The CinA C-terminal domain-containing protein poses a mixed chemical problem. The site combines strands, whose backbones offer hydrogen bonds, with oily helical surfaces and charged side chains. A binder must cover the nonpolar parts without stranding polar groups away from water.

Target sequence: MFTNIPGASKVFERGIVCYSNQAKIDLLNVERKSLEIHGAVSENVVKQLAYNIRTLSNVDIGIGISGIAGPTGGTPEKPVGTVYIGFSTEEETQANRFDFNADRILFKKLVLEKIIEHLEQLVKIN

Starting minibinder, 88 residues: MKKEIRELFELKQKALEKAEELIEKMIEEESDEKEVKFSLPVDPSLVKGGGLIPFFVVIDDYSDFEDYVLEVEIEDDYLIIKIIRLKN

A model of the two together, with the target as the first chain:
């Protein structure tokens, strides 16, 4: 259940797409050591992305996403189709890993469906 | 609300695809531009009453876009995208 917070009522305030680890550090305050230890596609980094975009933007929900859309770039531990999706609210920050068997286009659509699914739970849609 | 959230995310995806096409063009043409922006109209019914503010970051190992950042925001009834070239 979400409470109203002054100044946090906007539907969408801000989104940032970072194509490099340095941008994540500089713009979203992701810890460099976390990127070195866990990689950008990880629970730890995605939680930082979600938490930091929420607090920097002073909004109710932050969403962090990091994944490997392919067609290459995967590893045995994190193959193509791996994604972590993080959600941060005032009460908690959490992330989940998903592994999709999909090309880039379908991969992005599947990620969107997971985001919508979780948002519906957080907002208690009537 | 599920429909409205989906329409907003789909609009953002459309905007991001356009932005990446522009980045490809800027790289190909060796543009000196440090910032390029464009906007897309947003149906006011999609933003009425406040709500959730999502952020997303997609990591793509094969992007030649390392020197770029995209900023997306909604102001009034427009989705505004800024393509920003980072300086080392």
């Amino acid at each position: 259940m979400f409470t109203n917070i002054p100044g946090a009522s906007k539907v969408f305030e801000r989104g940032i797409v970072c194509y490099s680890n340095q941008a994540k550090i500089d713009l979203l305050n992701v810890e460099r050591k976390s990127l070195e230890i866990h990689g950008a596609v990880s629970e730890n980094v995605v939680k930082q992305l979600a938490y930091n975009i929420r607090t920097l933007s002073n909004v109710d929900i932050g969403i962090g996403i990091s994944g490997i859309a392919g067609p290459t770039g995967g590893t045995p531990e994190k193959p193509v189709g791996t994604v972590y999706i993080g959600f941060s609210t005032e009460e908690e920050t959490q992330a989940n890993r998903f592994d999709f068997n999909a090309d880039r286009i379908l991969f992005k659509k599947l990620v969107l469906e997971k985001i919508i699914e979780h948002l519906e739970q957080l907002v208690k849609i009537n | 609300m599920k429909k409205e959230i989906r329409e907003l995310f789909e609009l953002k995806q459309k905007a991001l695809e356009k932005a990446e096409e522009l980045i490809e063009k800027m790289i190909e043409e060796e543009s000196d531009e440090k910032e390029v922006k464009f906007s897309l109209p947003v149906d006011p019914s999609l933003v009425k009453g406040g709500g959730l503010i999502p952020f997303f970051v997609v990591i793509d190992d094969y992007s030649d876009f390392e020197d770029y950042v995209l900023e997306v925001e909604i102001e009034d009834d427009y989705l505004i995208i800024k393509i920003i070239r980072l300086k080392n």

Nothing here is measured in a lab: the structures are computed, and each effect is judged from a predicted interface. Each round mutates the baseline, the best design so far. Residues belong to the binder unless marked as the target's.

Problem 1. Leu52Tyr changes a loop residue resting on target Ile61, and Val72Asp a strand residue paired with target Gly15. Claim: the variant is predicted to bind better than the baseline. Agree or disagree?

Solution. Disagree; it is about equal, and the baseline stays. Tyr52 shifts to target Glu13, Arg14 and Val59, while Asp72 keeps the backbone pairing, suggesting an even trade.

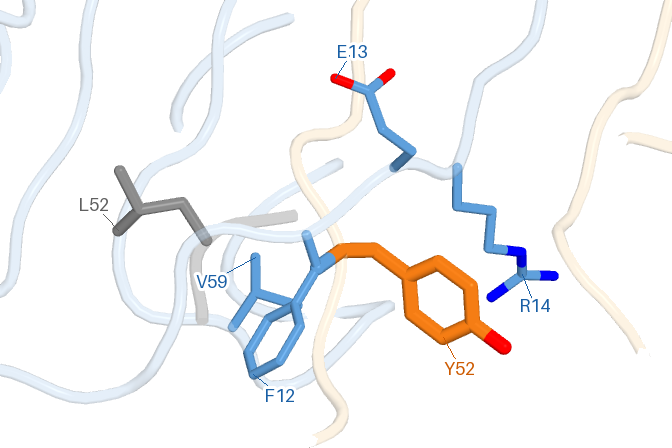
Leu52Tyr near target Glu13, Arg14 and Val59, with the old side chain gray, the new one orange and target residues blue. These views use one predicted model apiece and draw its polar contacts as dashes; the text goes by what most predictions agree on, which may be fewer bonds.

Problem 2. Leu16 packs on target Val17. Tyr62 grazes the target's Gly70 loop, Glu66 its Tyr19, and Ile74 its Glu13. Is predicted binding worse or better with Leu16Val, Tyr62His, Glu66Phe and Ile74Val?

Solution. Neither; it is essentially unchanged, and none is kept. His62 reaches target Tyr19 and Val74 pairs with target Glu13, perhaps offsetting the shorter Val16's looser contact.

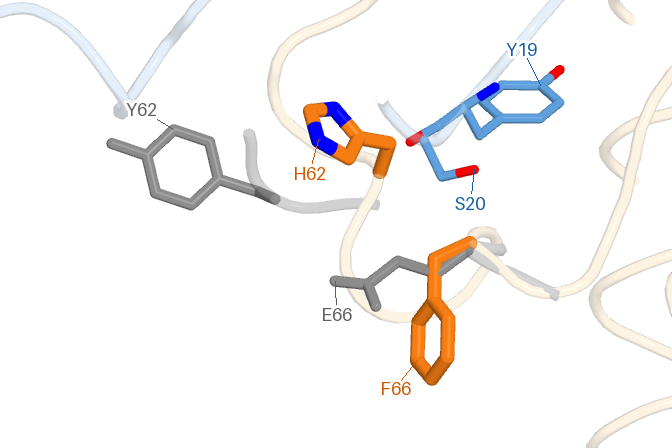
Tyr62His and Glu66Phe near target Tyr19 and Ser20.

Problem 3. Leu52 rests on target Ile61, while Gln13, Val58 and Glu71 only brush target Lys108, Ile65 and Gly15, respectively. With Gln13Phe, Leu52Pro, Val58Ser and Glu71Arg, is the variant expected to bind worse?

Solution. No, better, and all four enter the baseline. Phe13, on the binder's first helix, meets target Val111, Leu112 and Ile115, an oily patch suited to a ring. That is a plausible but unisolated cause; the other three make little contact.

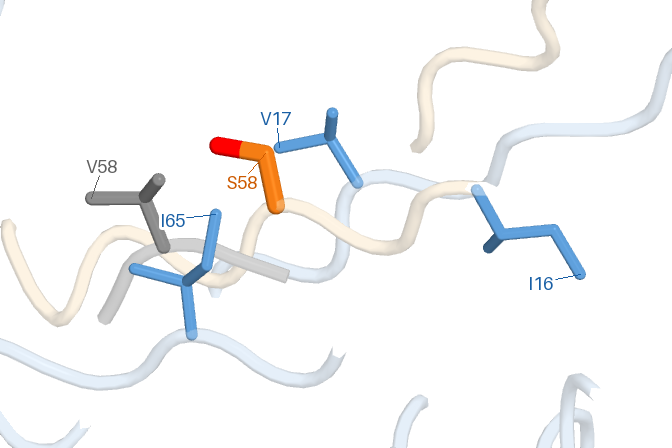
Val58Ser near target Ile16, Val17 and Ile65.

Problem 4. Loop residue Gly51 has no lasting contact, and strand residue Val57 grazes target Ile16 and Ile65. Do Gly51Asn and Val57Ile sacrifice predicted binding strength?

Solution. No, strength improves, and both are kept. Asn51 hydrogen-bonds to target Asp60. Ile57 packs against target Val17 and Ile65 and pairs with the backbone of target Ile16 and Cys18, so its extra carbon may seat the strand more snugly.

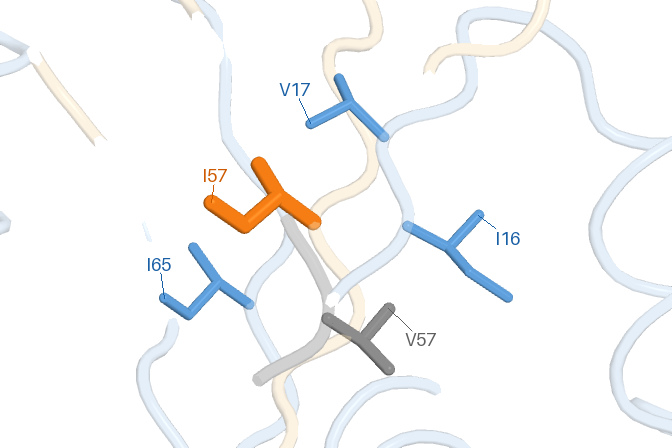
Val57Ile among target Ile16, Val17 and Ile65.

Problem 5. Helix residue Ile5 skims target Ile116 and Leu119, and strand residue Glu73 lies against target Val11. Is modelled binding better after Ile5Tyr and Glu73Tyr, or not?

Solution. Not. It is far worse, and both are dropped. Tyr5 finds no stable partner, while Tyr73 still touches target Val11. These small changes hardly explain the loss.

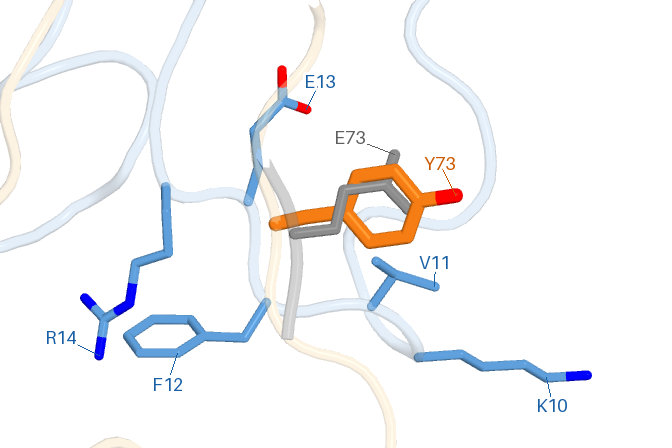
Glu73Tyr beside target Lys10 through Arg14.

Problem 6. In the binder's strands, Phe55 covers target Arg14, Gly15 and Ile63, Ser58 hydrogen-bonds to target Lys24, Leu70 touches target Val17, and Arg71 target Val11. Can Phe55Ile, Ser58Gly, Leu70Ile and Arg71Val be regarded as beneficial for predicted engagement?

Solution. No, they are highly detrimental and are discarded. Backbone pairing survives, but Ile55 leaves target Arg14 and Gly15, Gly58 loses target Lys24, and Val71 makes scant contact. Pairing alone seems insufficient.

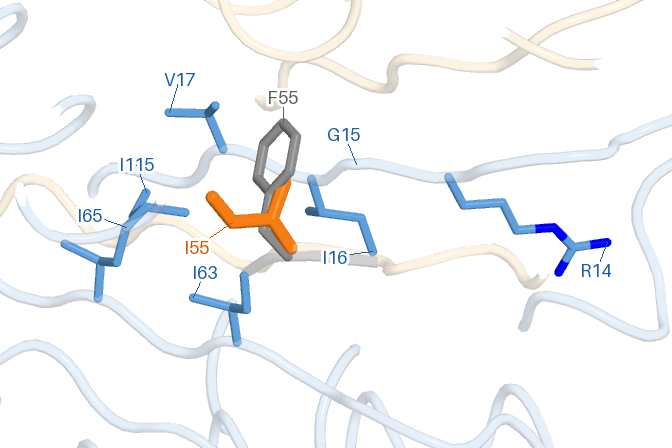
Phe55Ile near target Arg14, Gly15, Ile63 and Ile65.

Problem 7. On the first helix, Leu16 contacts target Val17, while Glu20 hydrogen-bonds to target Tyr19 and forms salt bridges with target Arg104 and Lys108. Claim: Leu16Ile with Glu20Ile gives a better predicted binder. Agree or disagree?

Solution. Disagree; it binds far worse, so the baseline stands. Ile16 retains its contact, but Ile20 can make none of those polar bonds. Removing an acid from a basic patch is the likelier cause.

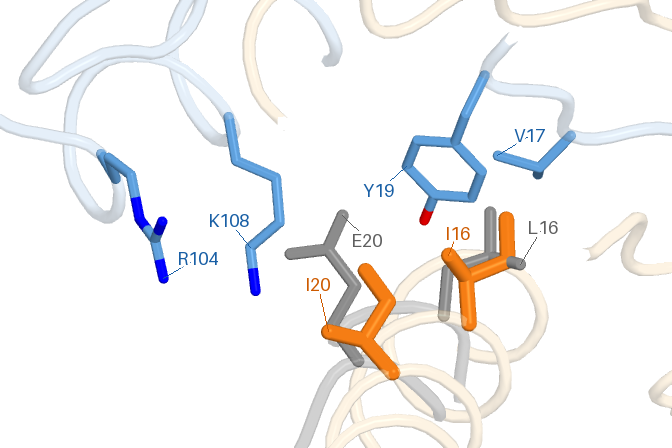
Glu20Ile and Leu16Ile near target Val17, Tyr19, Arg104 and Lys108.

Problem 8. Pro54 packs on target Glu13, Ile53 and Val59, and Asp60 forms a salt bridge with target Lys24. Tyr62 grazes target Thr72, and Val72 covers target Arg14 and Gly15. Is computed binding worse or better with Pro54Ser, Asp60Glu, Tyr62Arg and Val72Ser?

Solution. Worse, and none is kept. Glu60 preserves the bridge, but both serines swap nonpolar packing for hydrogen bonds, and Arg62 approaches target Arg104. Lost packing and charge repulsion may both contribute.

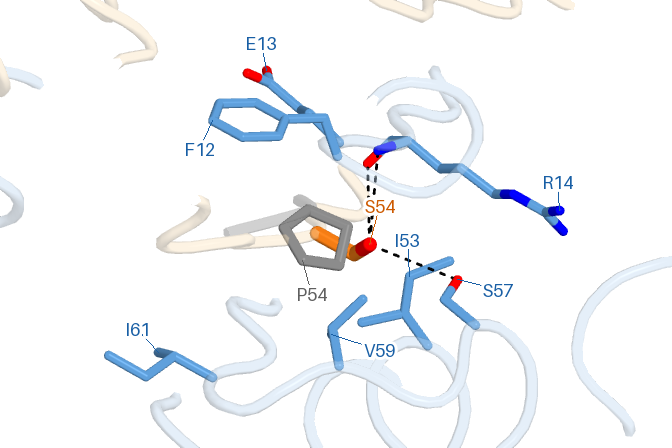
Pro54Ser near target Arg14, Ile53, Ser57 and Val59.

Problem 9. Strand residue Ile59 lies on target Val17 and Tyr19, which Tyr68 barely reaches. With Ile59Arg and Tyr68Asp, is the variant expected to bind worse?

Solution. Yes, far worse, so both are dropped. Asp68 touches target Tyr19, but Arg59 abandons target Val17 and brings positive charge near target Arg104 and Lys108, probably causing repulsion.

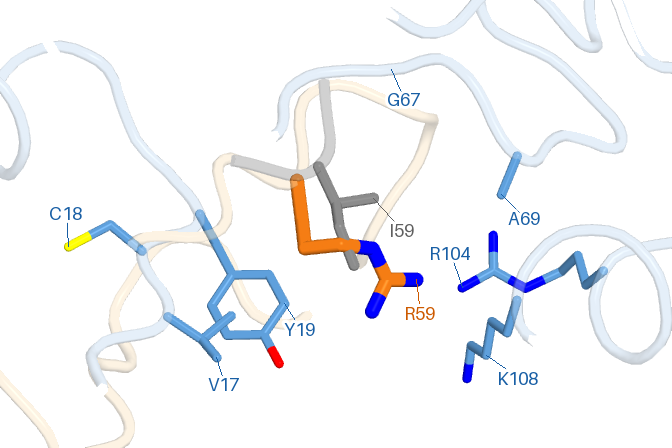
Ile59Arg near target Val17, Tyr19, Arg104 and Lys108.

Problem 10. Phe13 covers target Val111, Leu112 and Ile115, while Pro54 nestles against target Ile53 and Val59 and bonds to the backbone of target Ile63. Do Phe13Glu and Pro54Ile sacrifice predicted strength?

Solution. Yes, a great deal, and neither is kept. The binder shifts, Glu13 leaves the oily patch, and Ile54 loses the backbone bond. Carboxylates suit nonpolar surfaces poorly, though either mutation could be responsible.

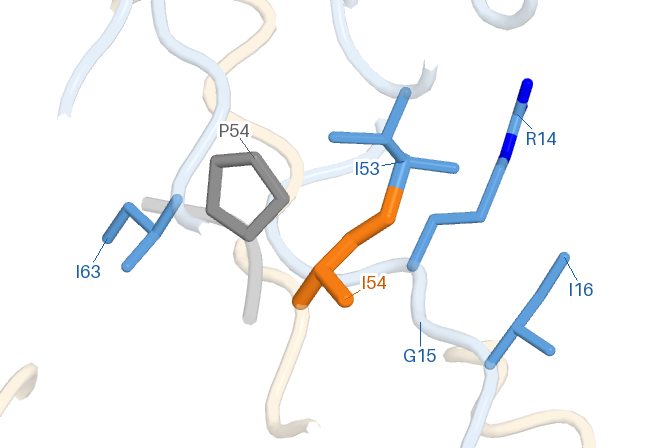
Pro54Ile near target Arg14, Ile53 and Ile63.

Problem 11. Ile53 touches target Ile61, Ile63 and Leu119. Phe56 fills a pocket including target Ile16, Leu28, Leu49 and Ile53. Glu75 and Leu86 skim target Lys10 and Ala23, respectively. Is modelled binding better after Ile53Val, Phe56Tyr, Glu75Gln and Leu86Met, or not?

Solution. Not. It is worse, and the baseline holds. Val53 no longer reaches target Leu119, and Tyr56 loses part of the pocket, whose largely oily lining may disfavor a hydroxyl.

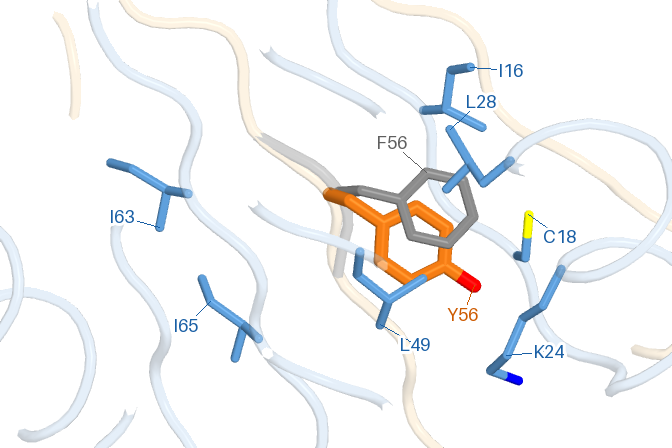
Phe56Tyr among target Ile16, Cys18, Leu28 and Leu49.

Problem 12. Helix residue Lys12 barely meets target Arg14, and Phe56 occupies the pocket just described. Can Lys12Tyr and Phe56Ala be regarded as beneficial for predicted engagement?

Solution. Yes, they are beneficial and join the baseline. Tyr12 packs on and hydrogen-bonds to target Arg14, replacing a like charge. Ala56 keeps its backbone pairing and touches target Leu28, Leu49 and Ile53. The large ring appears dispensable, although Tyr12 could be masking a cost.

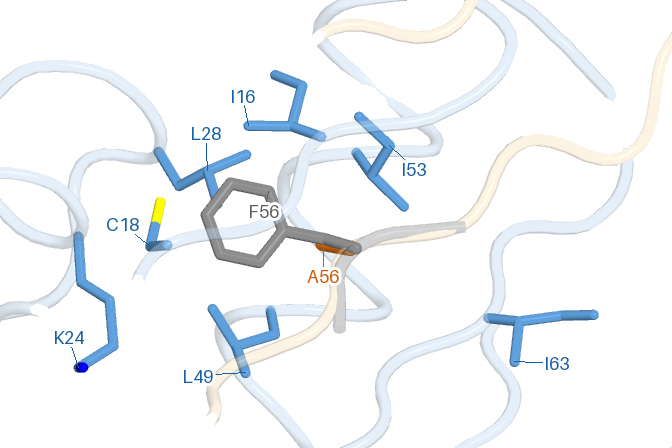
Phe56Ala among target Leu28, Leu49 and Ile53.

Problem 13. Helix residue Arg6 forms a salt bridge with target Glu113, and Glu75 touches target Val11. Claim: Arg6Tyr with Glu75Ile improves predicted binding. Agree or disagree?

Solution. Disagree; it binds worse, and both are dropped. Ile75 keeps its contact, and Tyr6 packs on target Leu112 and Ile116, which apparently fails to repay the lost bridge.

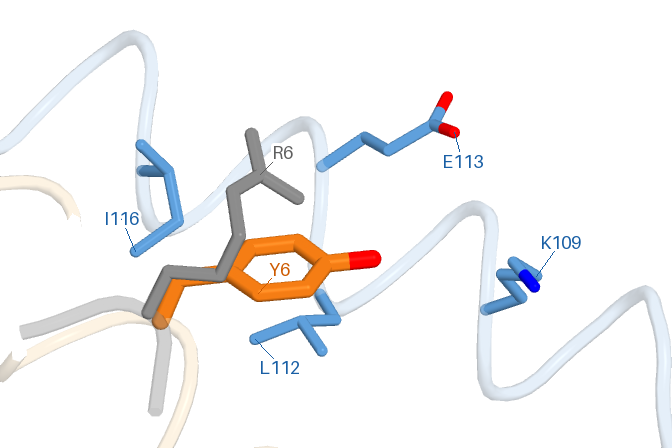
Arg6Tyr near target Leu112, Glu113 and Ile116.

Problem 14. Ala56 faces target Leu28, Leu49 and Ile53, and Val72 covers target Arg14 and Gly15. Is computed binding worse or better with Ala56Ser and Val72Ser?

Solution. Worse, so neither is kept. Both serines hydrogen-bond to the target backbone but shed packing. Since a polar residue at 72 was tolerated in round 1, burying the Ser56 hydroxyl may be the greater cost.

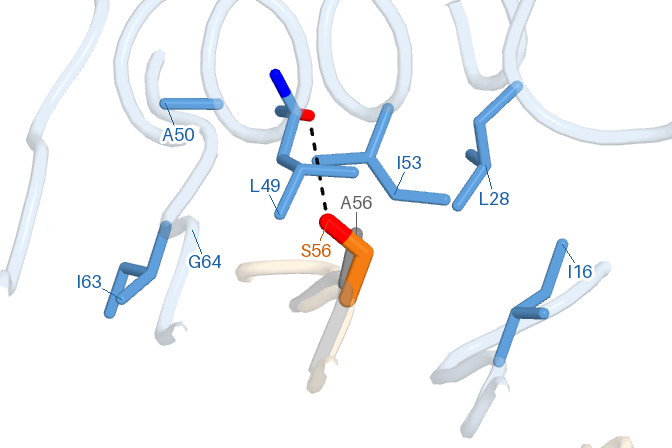
Ala56Ser near target Leu28, Leu49 and Ile53.

Problem 15. Phe55 lies across target Arg14 and Gly15, and loop residue Glu66 brushes target Tyr19 and Ser20. With Phe55Ile and Glu66Lys, is the variant expected to bind worse?

Solution. Yes, far worse, and both are discarded. Lys66 remains peripheral, while Ile55 again turns toward target Ile63 and Ile65. A flat ring probably covers the side-chain-free glycine better than a branched chain does.

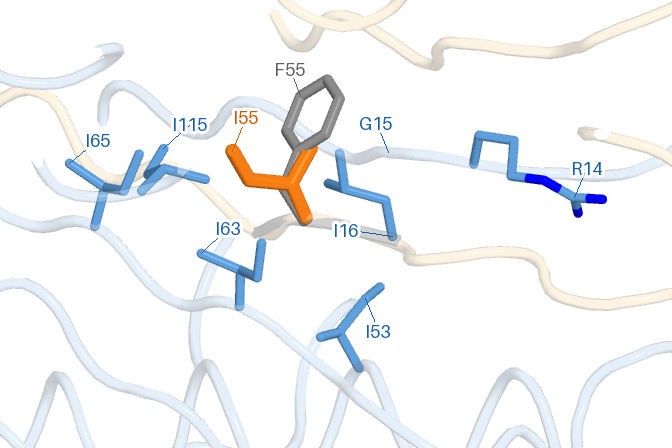
Phe55Ile near target Arg14, Gly15, Ile63 and Ile65.

Problem 16. Loop residue Gly49 has no lasting target contact, while Pro54 packs on target Arg14, Ile53 and Val59. Do Gly49Ala and Pro54Ser sacrifice predicted strength?

Solution. Yes, severely, and the baseline stays. Ala49 touches nothing steadily, and Ser54 gains hydrogen bonds but loses target Ile53 and Val59. Proline's packing and rigidity may matter, as may glycine's flexibility.

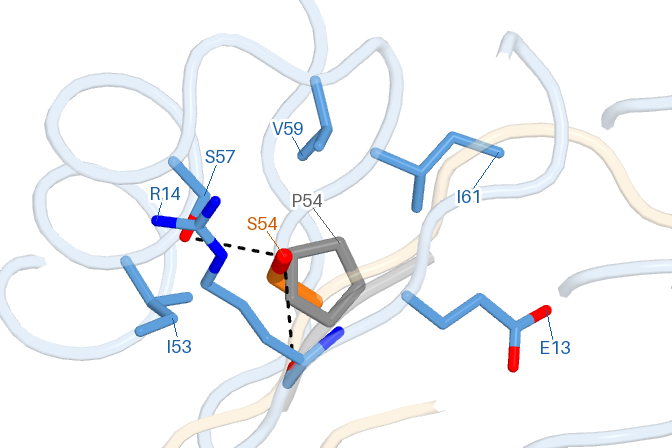
Pro54Ser near target Arg14, Ile53, Ser57 and Val59.

Problem 17. Glu10 touches target Leu112, Phe13 covers target Val111, Leu112 and Ile115, Ile23 grazes target Tyr19, and Pro52 meets target Phe12, Arg14 and Val59. Is modelled binding better after Glu10Asn, Phe13Leu, Ile23Phe and Pro52Gln, or not?

Solution. Not. It is worse, and none is kept. Gln52 retains its partners and Phe23 gains packing, but Asn10 loosens and Leu13 misses target Val111 and Ile115. Thinner coverage of that helix is a likely cause.

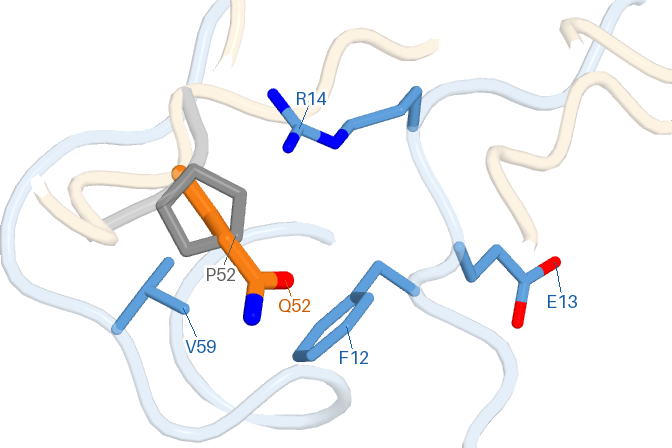
Pro52Gln near target Phe12, Arg14 and Val59.

Problem 18. Helix residue Phe9 reaches target Ile63, Ile115 and Leu119, while Glu73 touches target Val11 near the like-charged target Glu13. Can Phe9Leu and Glu73Thr be regarded as beneficial for predicted engagement?

Solution. No, they are strongly detrimental and are dropped. Thr73 removes the like charge and moves onto target Glu13, but Leu9 loses target Ile63 and Leu119. Leucine may be too short to span strand and helix.

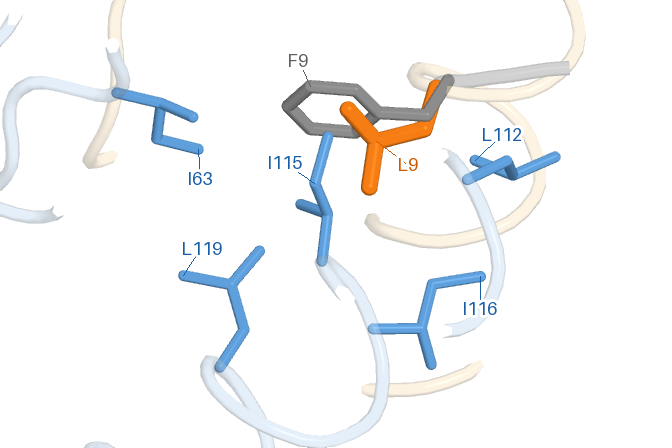
Phe9Leu near target Ile63, Leu112, Ile115 and Leu119.

Problem 19. Asn51 hydrogen-bonds to target Asp60, and Leu70 packs on target Val17 and Tyr19. Claim: Asn51Phe with Leu70Ile gives a better predicted binder. Agree or disagree?

Solution. Disagree; it binds worse, and neither is kept. Ile70 preserves its contacts, whereas Phe51 gives up the hydrogen bond and only grazes target Arg14, the more evident explanation.

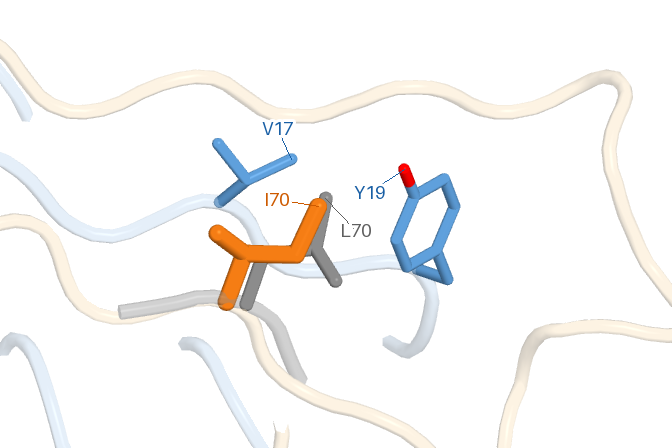
Leu70Ile against target Val17 and Tyr19.

The best design is the baseline from round 12, predicted to bind far better than the start, with a confidently modelled interface. It carries Lys12Tyr, Gln13Phe, Gly51Asn, Leu52Pro, Phe56Ala, Val57Ile, Val58Ser and Glu71Arg.

Final sequence: MKKEIRELFELYFKALEKAEELIEKMIEEESDEKEVKFSLPVDPSLVKGGNPIPFAISIDDYSDFEDYVLRVEIEDDYLIIKIIRLKN

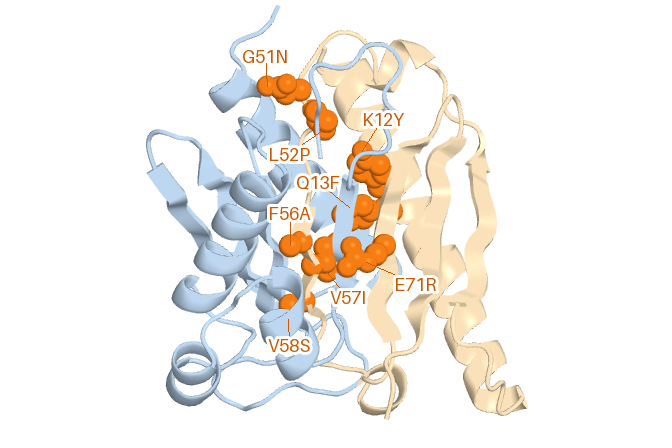
The final complex, with the target pale blue, the binder pale orange and side chains that differ from the start as orange spheres.

Because mutations always came in groups, preferences at single positions are inferences. The predictions favor a binder whose residues 54 to 59 pair with target backbone on both sides, along Arg14 to Cys18 and Ile63 to Gly67. That segment does best with proline at 54, a flat ring at 55, a nonpolar residue as small as alanine at 56, isoleucine at 57 and 59, and serine at 58. On the first helix, phenylalanines at 9 and 13 cover the oily surface around target Ile115.

Around this core, the predictions favor matched polar partners: Arg6 for target Glu113, Tyr12 for target Arg14, Glu20 for target Tyr19 and Arg104, and Asn51 for target Asp60. They disfavor positive charge near target Arg104 and Lys108, hydroxyls at 54 or 56, replacing the rings at 9, 13 or 55 with smaller side chains, and trading salt bridges for nonpolar contact.